The target is large ribosomal subunit protein uL22, from Planctomycetota.

Target sequence: MEYKSSYKYARISPRKARYVIDLVRGKSVNDALRILRLTHKRASYMVDKVIRAAVAAANENIDVDVESLYVKQALVDAGPTRKWQRPRPRGMSARILKRTSHISITLSEKTKNVDNQNR

Starting nanobody binder, numbered sequentially: QVQLVESGGGLVQPGGSLRLSCAASGFTFSDYLMTWVRQAPGKGPEWIAQIYKRKAIYRDDSTKGRFTISRDNAKNTLYLQMTSLKPEDTALYYCARQDFYRADEEYRGPGTQVTVSS

The two are predicted to dock like this:
């Protein structure tokens, strides 16, 4: 079973978000959360939030063991770029680009060499 | 129209205890994932615990064994029981309703201040 969640319109550039998401891709949920706690980045908060939402979705289906979950898929897509004008002293404006990201995470139950998998 | 209002904060000495409450209205409280979050000045938010239905799903390691999340669905109230408080627990504590599928869709209250000082 797969359990998905996303953080849309995250106010962080895709490059910065990918840095954090690459740290957790393929990790168990518990390892991913430990990594995020030690990674003092703004994106760590957003990715942590997505993982915990997906864990909560998994627990809605009752007998899912959180220790059996891992980050099967972790994606960052570019969201809309916000454009902002900043006044300059000489009346000229400067454009400021505020990039956004869509962060998506899919959790899956681990396959324990097919010895304890119930399907 | 979703409303979350926290209470129970205050000034407490190290080693003391507090019980935070979060009164919820404007939605079916029992259907939602609820979270306690704290934020100290100049720091990022820190998730303390999450609860869905009556099952605590996540607890932060730094407060594990000292903080207990619970809810009373009949009273539409979320709780955080805090014991053995330390100065580093000083922060604004707020509750949040979160969505499973859209983690960016979140409702939070204004928070209640907890100050732990000798």

All structures and binding outcomes here are computed predictions, not measurements.

## Variant 1

Are Q50Y and I57Y worth making in the binder?

Prediction: Probably, yes; a gain in binding is expected. In CDR2, Gln50 only grazes the target's Arg52, whereas Tyr50 rests against it. Ile57 lies on target Ala56 and Asn59, while Tyr57 hydrogen-bonds to Asn59 and reaches Val66. The added contact may outweigh a lost salt bridge between binder Asp60 and target Arg37, though neither change can be credited alone. This becomes the parent sequence.

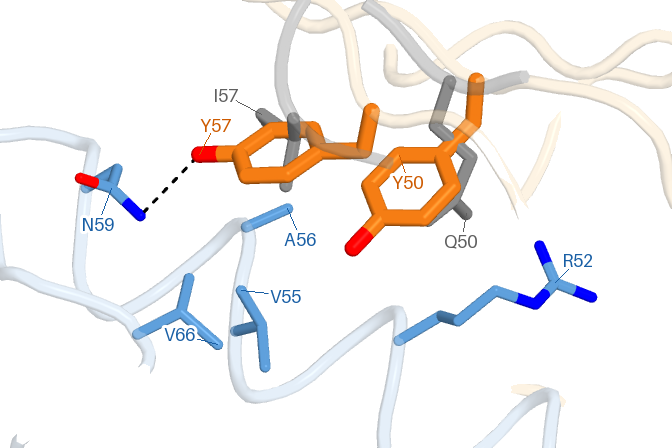
Q50Y and I57Y, with old side chains gray, new ones orange, and target residues including Arg52, Asn59 and Val66 blue. Throughout, dashed lines are the polar contacts of just the one model drawn; the description keeps to bonds found in a majority of the models.

## Variant 2

Is L33W with D104V deleterious to binding?

Prediction: Yes, severely; the model finds no reliable binding position. In the parent sequence, Leu33 touches target Ala56, and Asp104 lies against target Tyr7 and Lys8, hydrogen-bonding to the Lys8 backbone. Valine's side chain cannot make that bond, and tryptophan may be too bulky. Neither is kept.

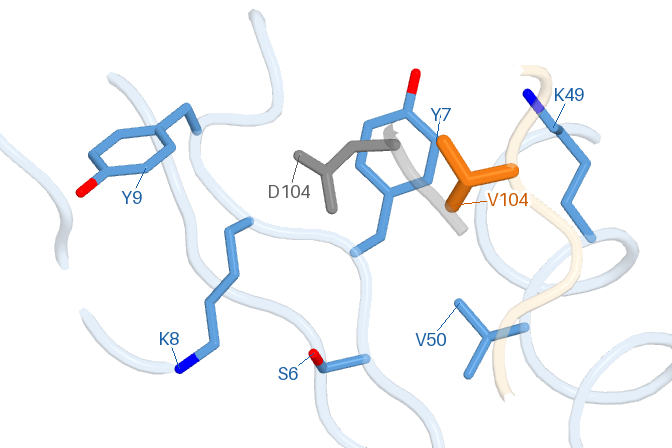
D104V laid onto the parent's pose, near target Tyr7, Lys8 and Tyr9.

## Variant 3

What happens to affinity when Q98R and A103P are introduced?

Prediction: Computed affinity falls sharply, with no convincing complex, so both are dropped. Binder Gln98 sits near target Lys49 and Arg52, which might repel an arginine. Binder Ala103 pairs its backbone with target Ser6, and proline has no amide hydrogen to donate. The pair does not show which change is responsible.

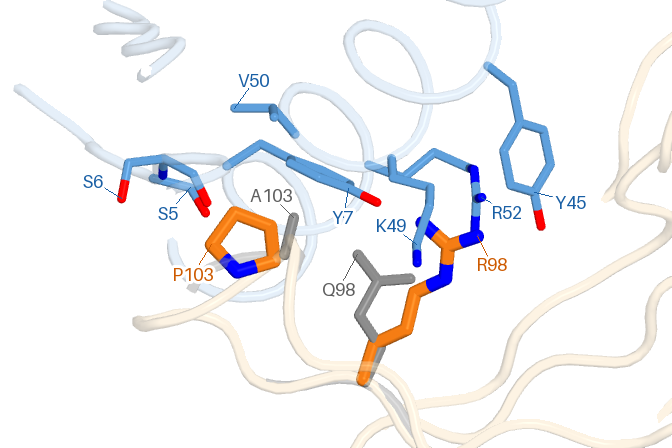
Q98R and A103P laid onto the parent's pose, near target Ser6, Lys49 and Arg52.

## Variant 4

Y57T with Y101N: keep, cut, or indifferent?

Prediction: Cut; modelled binding worsens, and the binder's placement becomes uncertain. Threonine may be too short to reproduce Tyr57's contacts with target Asn59 and Val66. Binder Tyr101 holds target Ser6 through backbone hydrogen bonds, which asparagine could also form, so those contacts reveal no clear penalty.

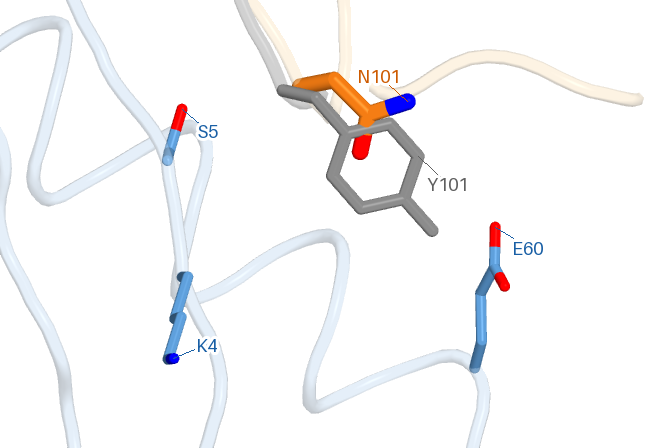
Y101N beside target Lys4, Ser5 and Glu60.

## Variant 5

Would A56P plus A103R be worth it?

Prediction: Probably not; binding is expected to fall steeply, and no dependable pose emerges. The binder's Ala56 has no steady target contact, though proline could distort CDR2. Its Ala103 nestles against target Tyr7, Lys49 and Val50, where a long, positive arginine would plausibly be crowded and repelled. The parent sequence stands.

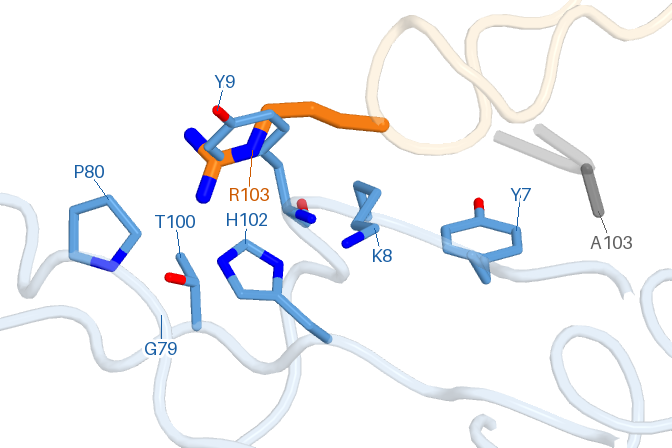
A103R laid onto the parent's pose, near target Tyr7, Lys8 and Tyr9.

## Variant 6

Do T35V and D104I together harm binding?

Prediction: Yes, greatly; the model cannot place the binder with confidence, and both are discarded. Binder Thr35 only brushes target Arg52, while Asp104 hydrogen-bonds to the target's Lys8 backbone. A hydrocarbon side chain at 104 forfeits that bond, a likely cost, although T35V may contribute.

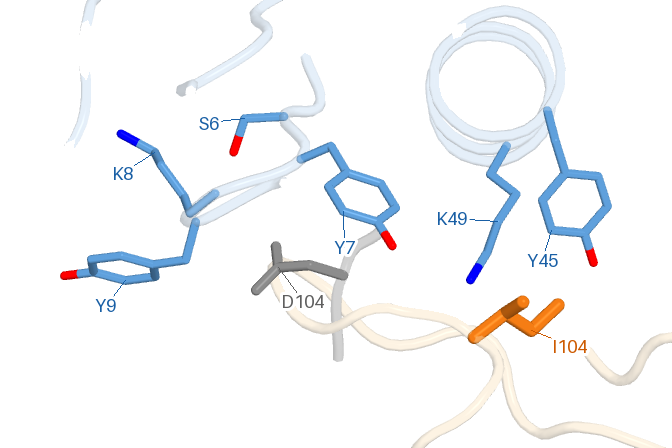
D104I laid onto the parent's pose, near target Tyr7, Lys8 and Lys49.

## Variant 7

How does affinity respond to L33S and F100Y?

Prediction: Expected affinity drops heavily, with no trustworthy pose. Binder Leu33 and Phe100 both cover target Ala56, and Phe100 also covers Ala57. Serine offers less nonpolar surface and tyrosine adds a hydroxyl, and either could suit this alanine patch poorly. Neither carries forward.

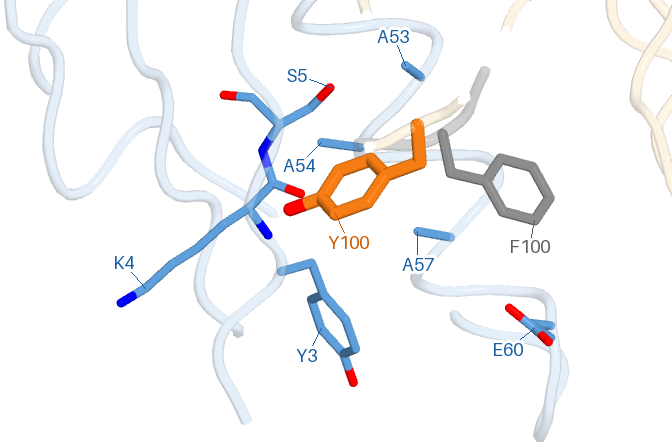
F100Y laid onto the parent's pose, near target Ser5, Ala57 and Glu60.

## Variant 8

What is the call on D99G: keep, cut, or indifferent?

Prediction: Indifferent; computed binding is about flat. Aspartate and glycine alike make only glancing contact with target Ala53, suggesting that this CDR3 side chain contributes little. The parent sequence retains Asp99.

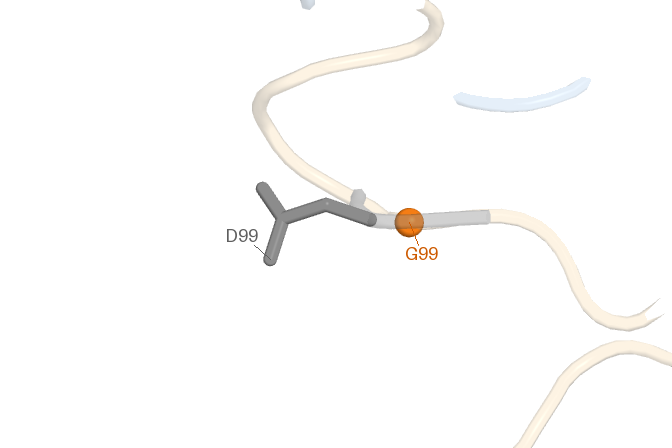
D99G, with no target residue close enough to be drawn.

## Variant 9

Is it worth combining F100I and A103P?

Prediction: Not for binding; little difference is expected. Ile100 keeps Phe100's contact with target Ala57 but loses those with Ala56 and Ser5. Pro103 gives up backbone pairing with target Ser6, as does binder Tyr101, but now presses against Ser6 and Ala53. Binder Glu106 gains a hydrogen bond to target Tyr45. Gains and losses may cancel, and the parent sequence stays.

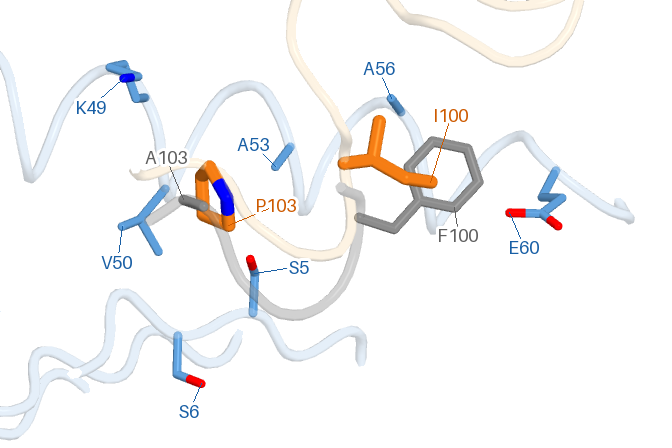
F100I and A103P among target Ser6, Lys49, Ala53 and Ala56.

## Variant 10

Are Y101D and D104S deleterious together?

Prediction: Yes, strongly, and the modelled arrangement is unreliable. Binder Tyr101 and Asp104 hold CDR3 along the target strand from Ser6 to Lys8. Aspartate at 101 may be repelled by nearby target Glu60, and serine at 104, though polar, may lack the reach or charge needed beside Lys8. Both are dropped.

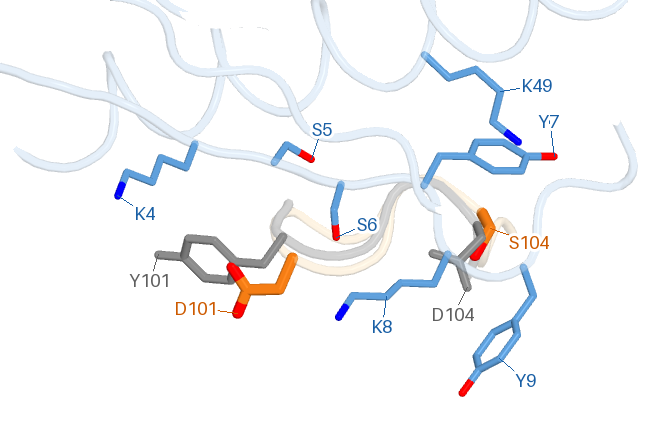
Y101D and D104S beside target Lys4 through Tyr9 and Lys49.

## Variant 11

What happens to affinity with T35Q and Y50Q?

Prediction: Modelled affinity rises. Thr35 scarcely reaches target Arg52, but the longer Gln35 hydrogen-bonds to it. Gln50, the starting residue restored, keeps the packing that Tyr50 provides and adds hydrogen bonds to Arg52, including its backbone. Glutamine's amide can both accept and donate, so the pair seems well matched to this arginine. Both enter the parent sequence.

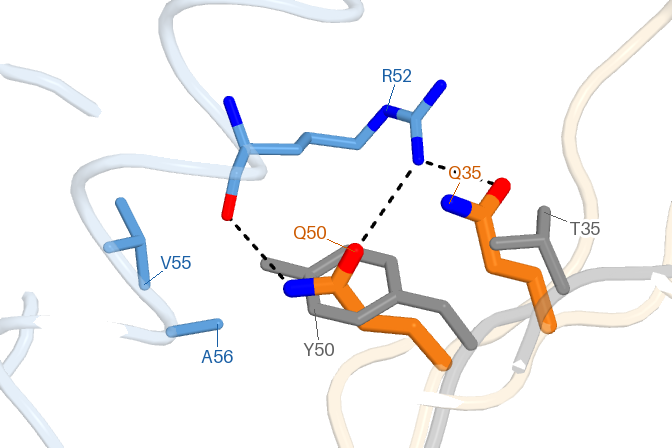
T35Q and Y50Q beside target Arg52, Val55 and Ala56.

## Variant 12

Keep, cut, or indifferent on Y57I?

Prediction: Keep; computed binding improves. Tyr57 leans on target Val66, whereas the restored Ile57 merely skims Val55. The contacts do not explain the gain. Ile57 joins the parent sequence.

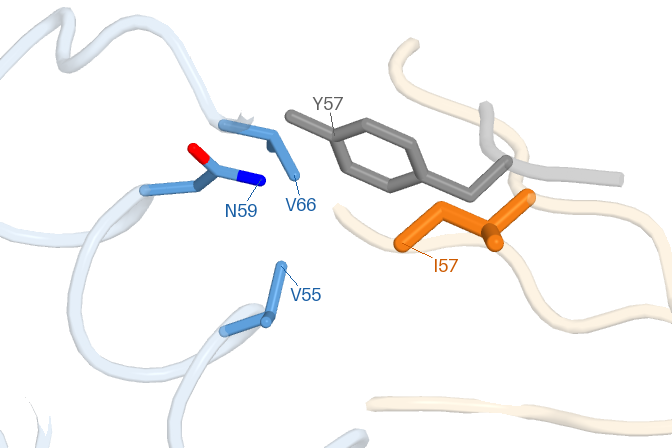
Y57I near target Val55, Asn59 and Val66.

## Variant 13

Are Y52V and A103E worth a try?

Prediction: Probably not; a large loss of binding is expected, without a credible pose. Binder Tyr52 lies across target Asn59 and Glu60, which valine may not reach. Glutamate at 103 might attract target Lys49, but probably fits badly where alanine's methyl meets Lys49 and Val50. Neither is adopted.

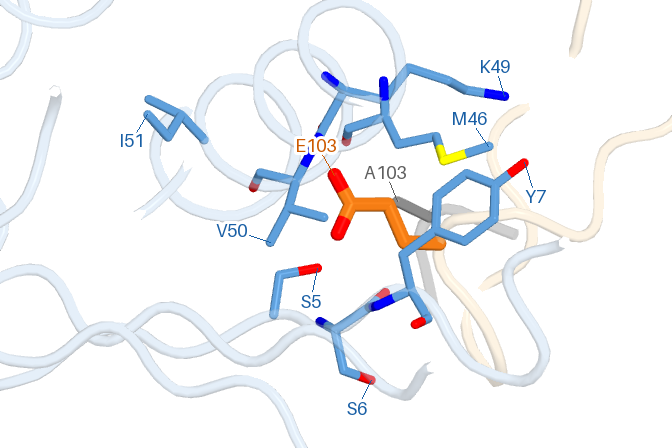
A103E laid onto the parent's pose, near target Ser6, Lys49 and Val50.

## Variant 14

Is F100W deleterious to binding?

Prediction: Yes, severely; the model settles on no reliable complex. Binder Phe100 sits against target Ala56 and Ala57 and makes a backbone hydrogen bond with Ser5. This single change suggests that the space between the target's helix and strand cannot take a double ring. The parent sequence is unchanged.

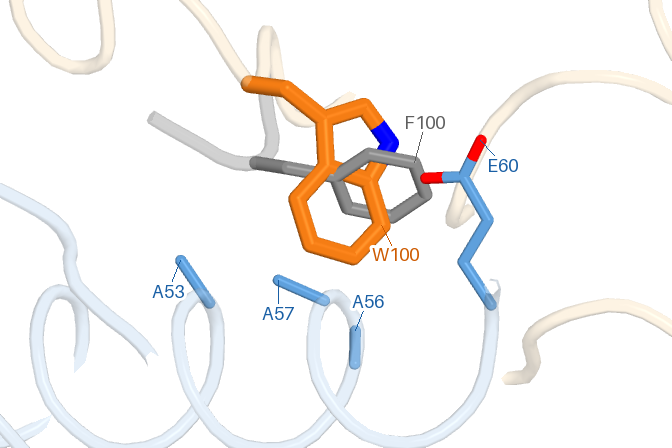
F100W laid onto the parent's pose, near target Ala53, Ala56, Ala57 and Glu60.

## Variant 15

What does F100I alone do to affinity?

Prediction: Expected affinity rises. Ile100 preserves the backbone bond with target Ser5 and the packing against Ala56 and Ala57. Since the partners are the same, the inference is that a smaller, branched side chain fits the helix better than a ring. Ile100 is carried into the parent sequence.

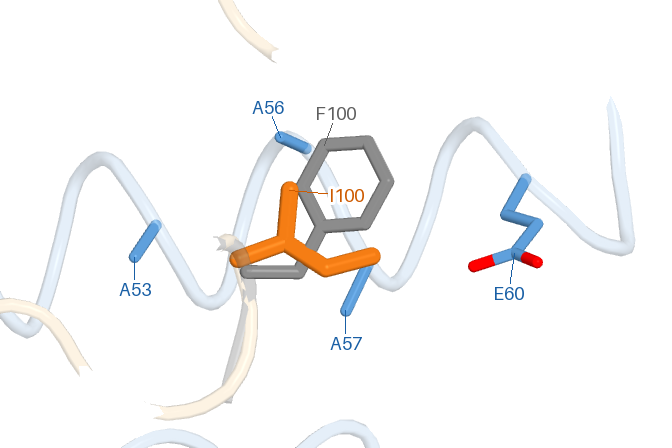
F100I beside target Ala53, Ala56, Ala57 and Glu60.

## Variant 16

Y101F with A103I: keep, cut, or indifferent?

Prediction: Cut; modelled binding is much worse. Phe101 keeps its backbone pairing with target Ser6 but loses Tyr101's other hydrogen bonds, including one to Glu60 that presumably needs the hydroxyl. Ile103 adds contacts with target Tyr7, Lys8 and Ala53, yet binder Asp104 loses its hold on Tyr7 and the Lys8 backbone, and binder Leu33 leaves target Ala56. The extra bulk may displace neighbours, though either change could be responsible.

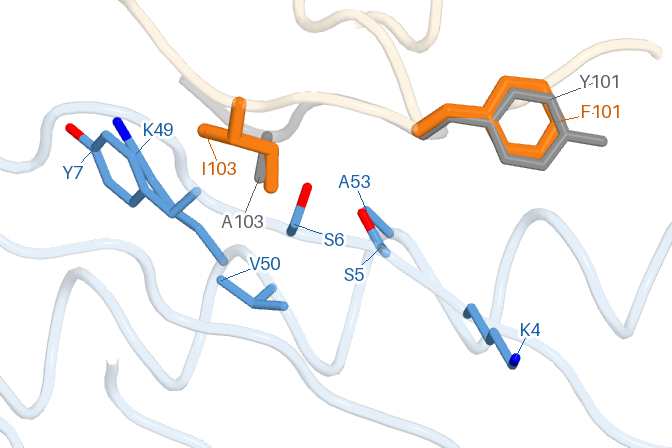
Y101F and A103I near target Ser6, Tyr7, Lys49 and Val50.

## The overall result

Variant 15 ranks best, with far better predicted binding than the start and a confidently modelled interface. Because positions 50 and 57 return to their starting residues, its only net changes are T35Q and F100I.

Final binder sequence: QVQLVESGGGLVQPGGSLRLSCAASGFTFSDYLMQWVRQAPGKGPEWIAQIYKRKAIYRDDSTKGRFTISRDNAKNTLYLQMTSLKPEDTALYYCARQDIYRADEEYRGPGTQVTVSS

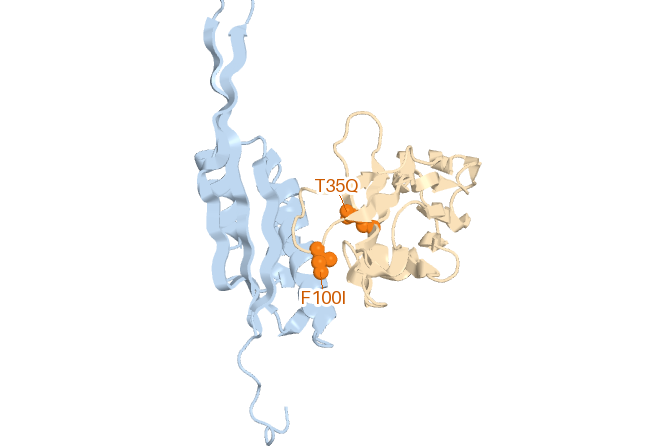
The whole final complex, target pale blue and binder pale orange, with the side chains from T35Q and F100I as orange spheres.

## What does this target want from a binder?

The predictions favor a CDR3 that runs along the target's Ser5 to Lys8 strand. Binder Tyr101 and a small Ala103 pair with the Ser6 backbone, while Asp104 bonds to the Lys8 backbone. On the adjacent helix, they favor aliphatic Leu33 and Ile100 over the target's Ala56 and Ala57 patch, and the amides of Gln35 and Gln50 around target Arg52. Binder Trp47 also lies against Arg52, and Glu106 forms a salt bridge with target Lys49, though neither is varied. With both glutamines present, isoleucine is preferred to tyrosine at binder position 57.

The clearest thing to avoid is tryptophan at binder position 100. Variants that put a bulky or charged residue at 103, or replace Tyr101 or Asp104, are also predicted to bind worse, although that evidence comes entirely from paired changes.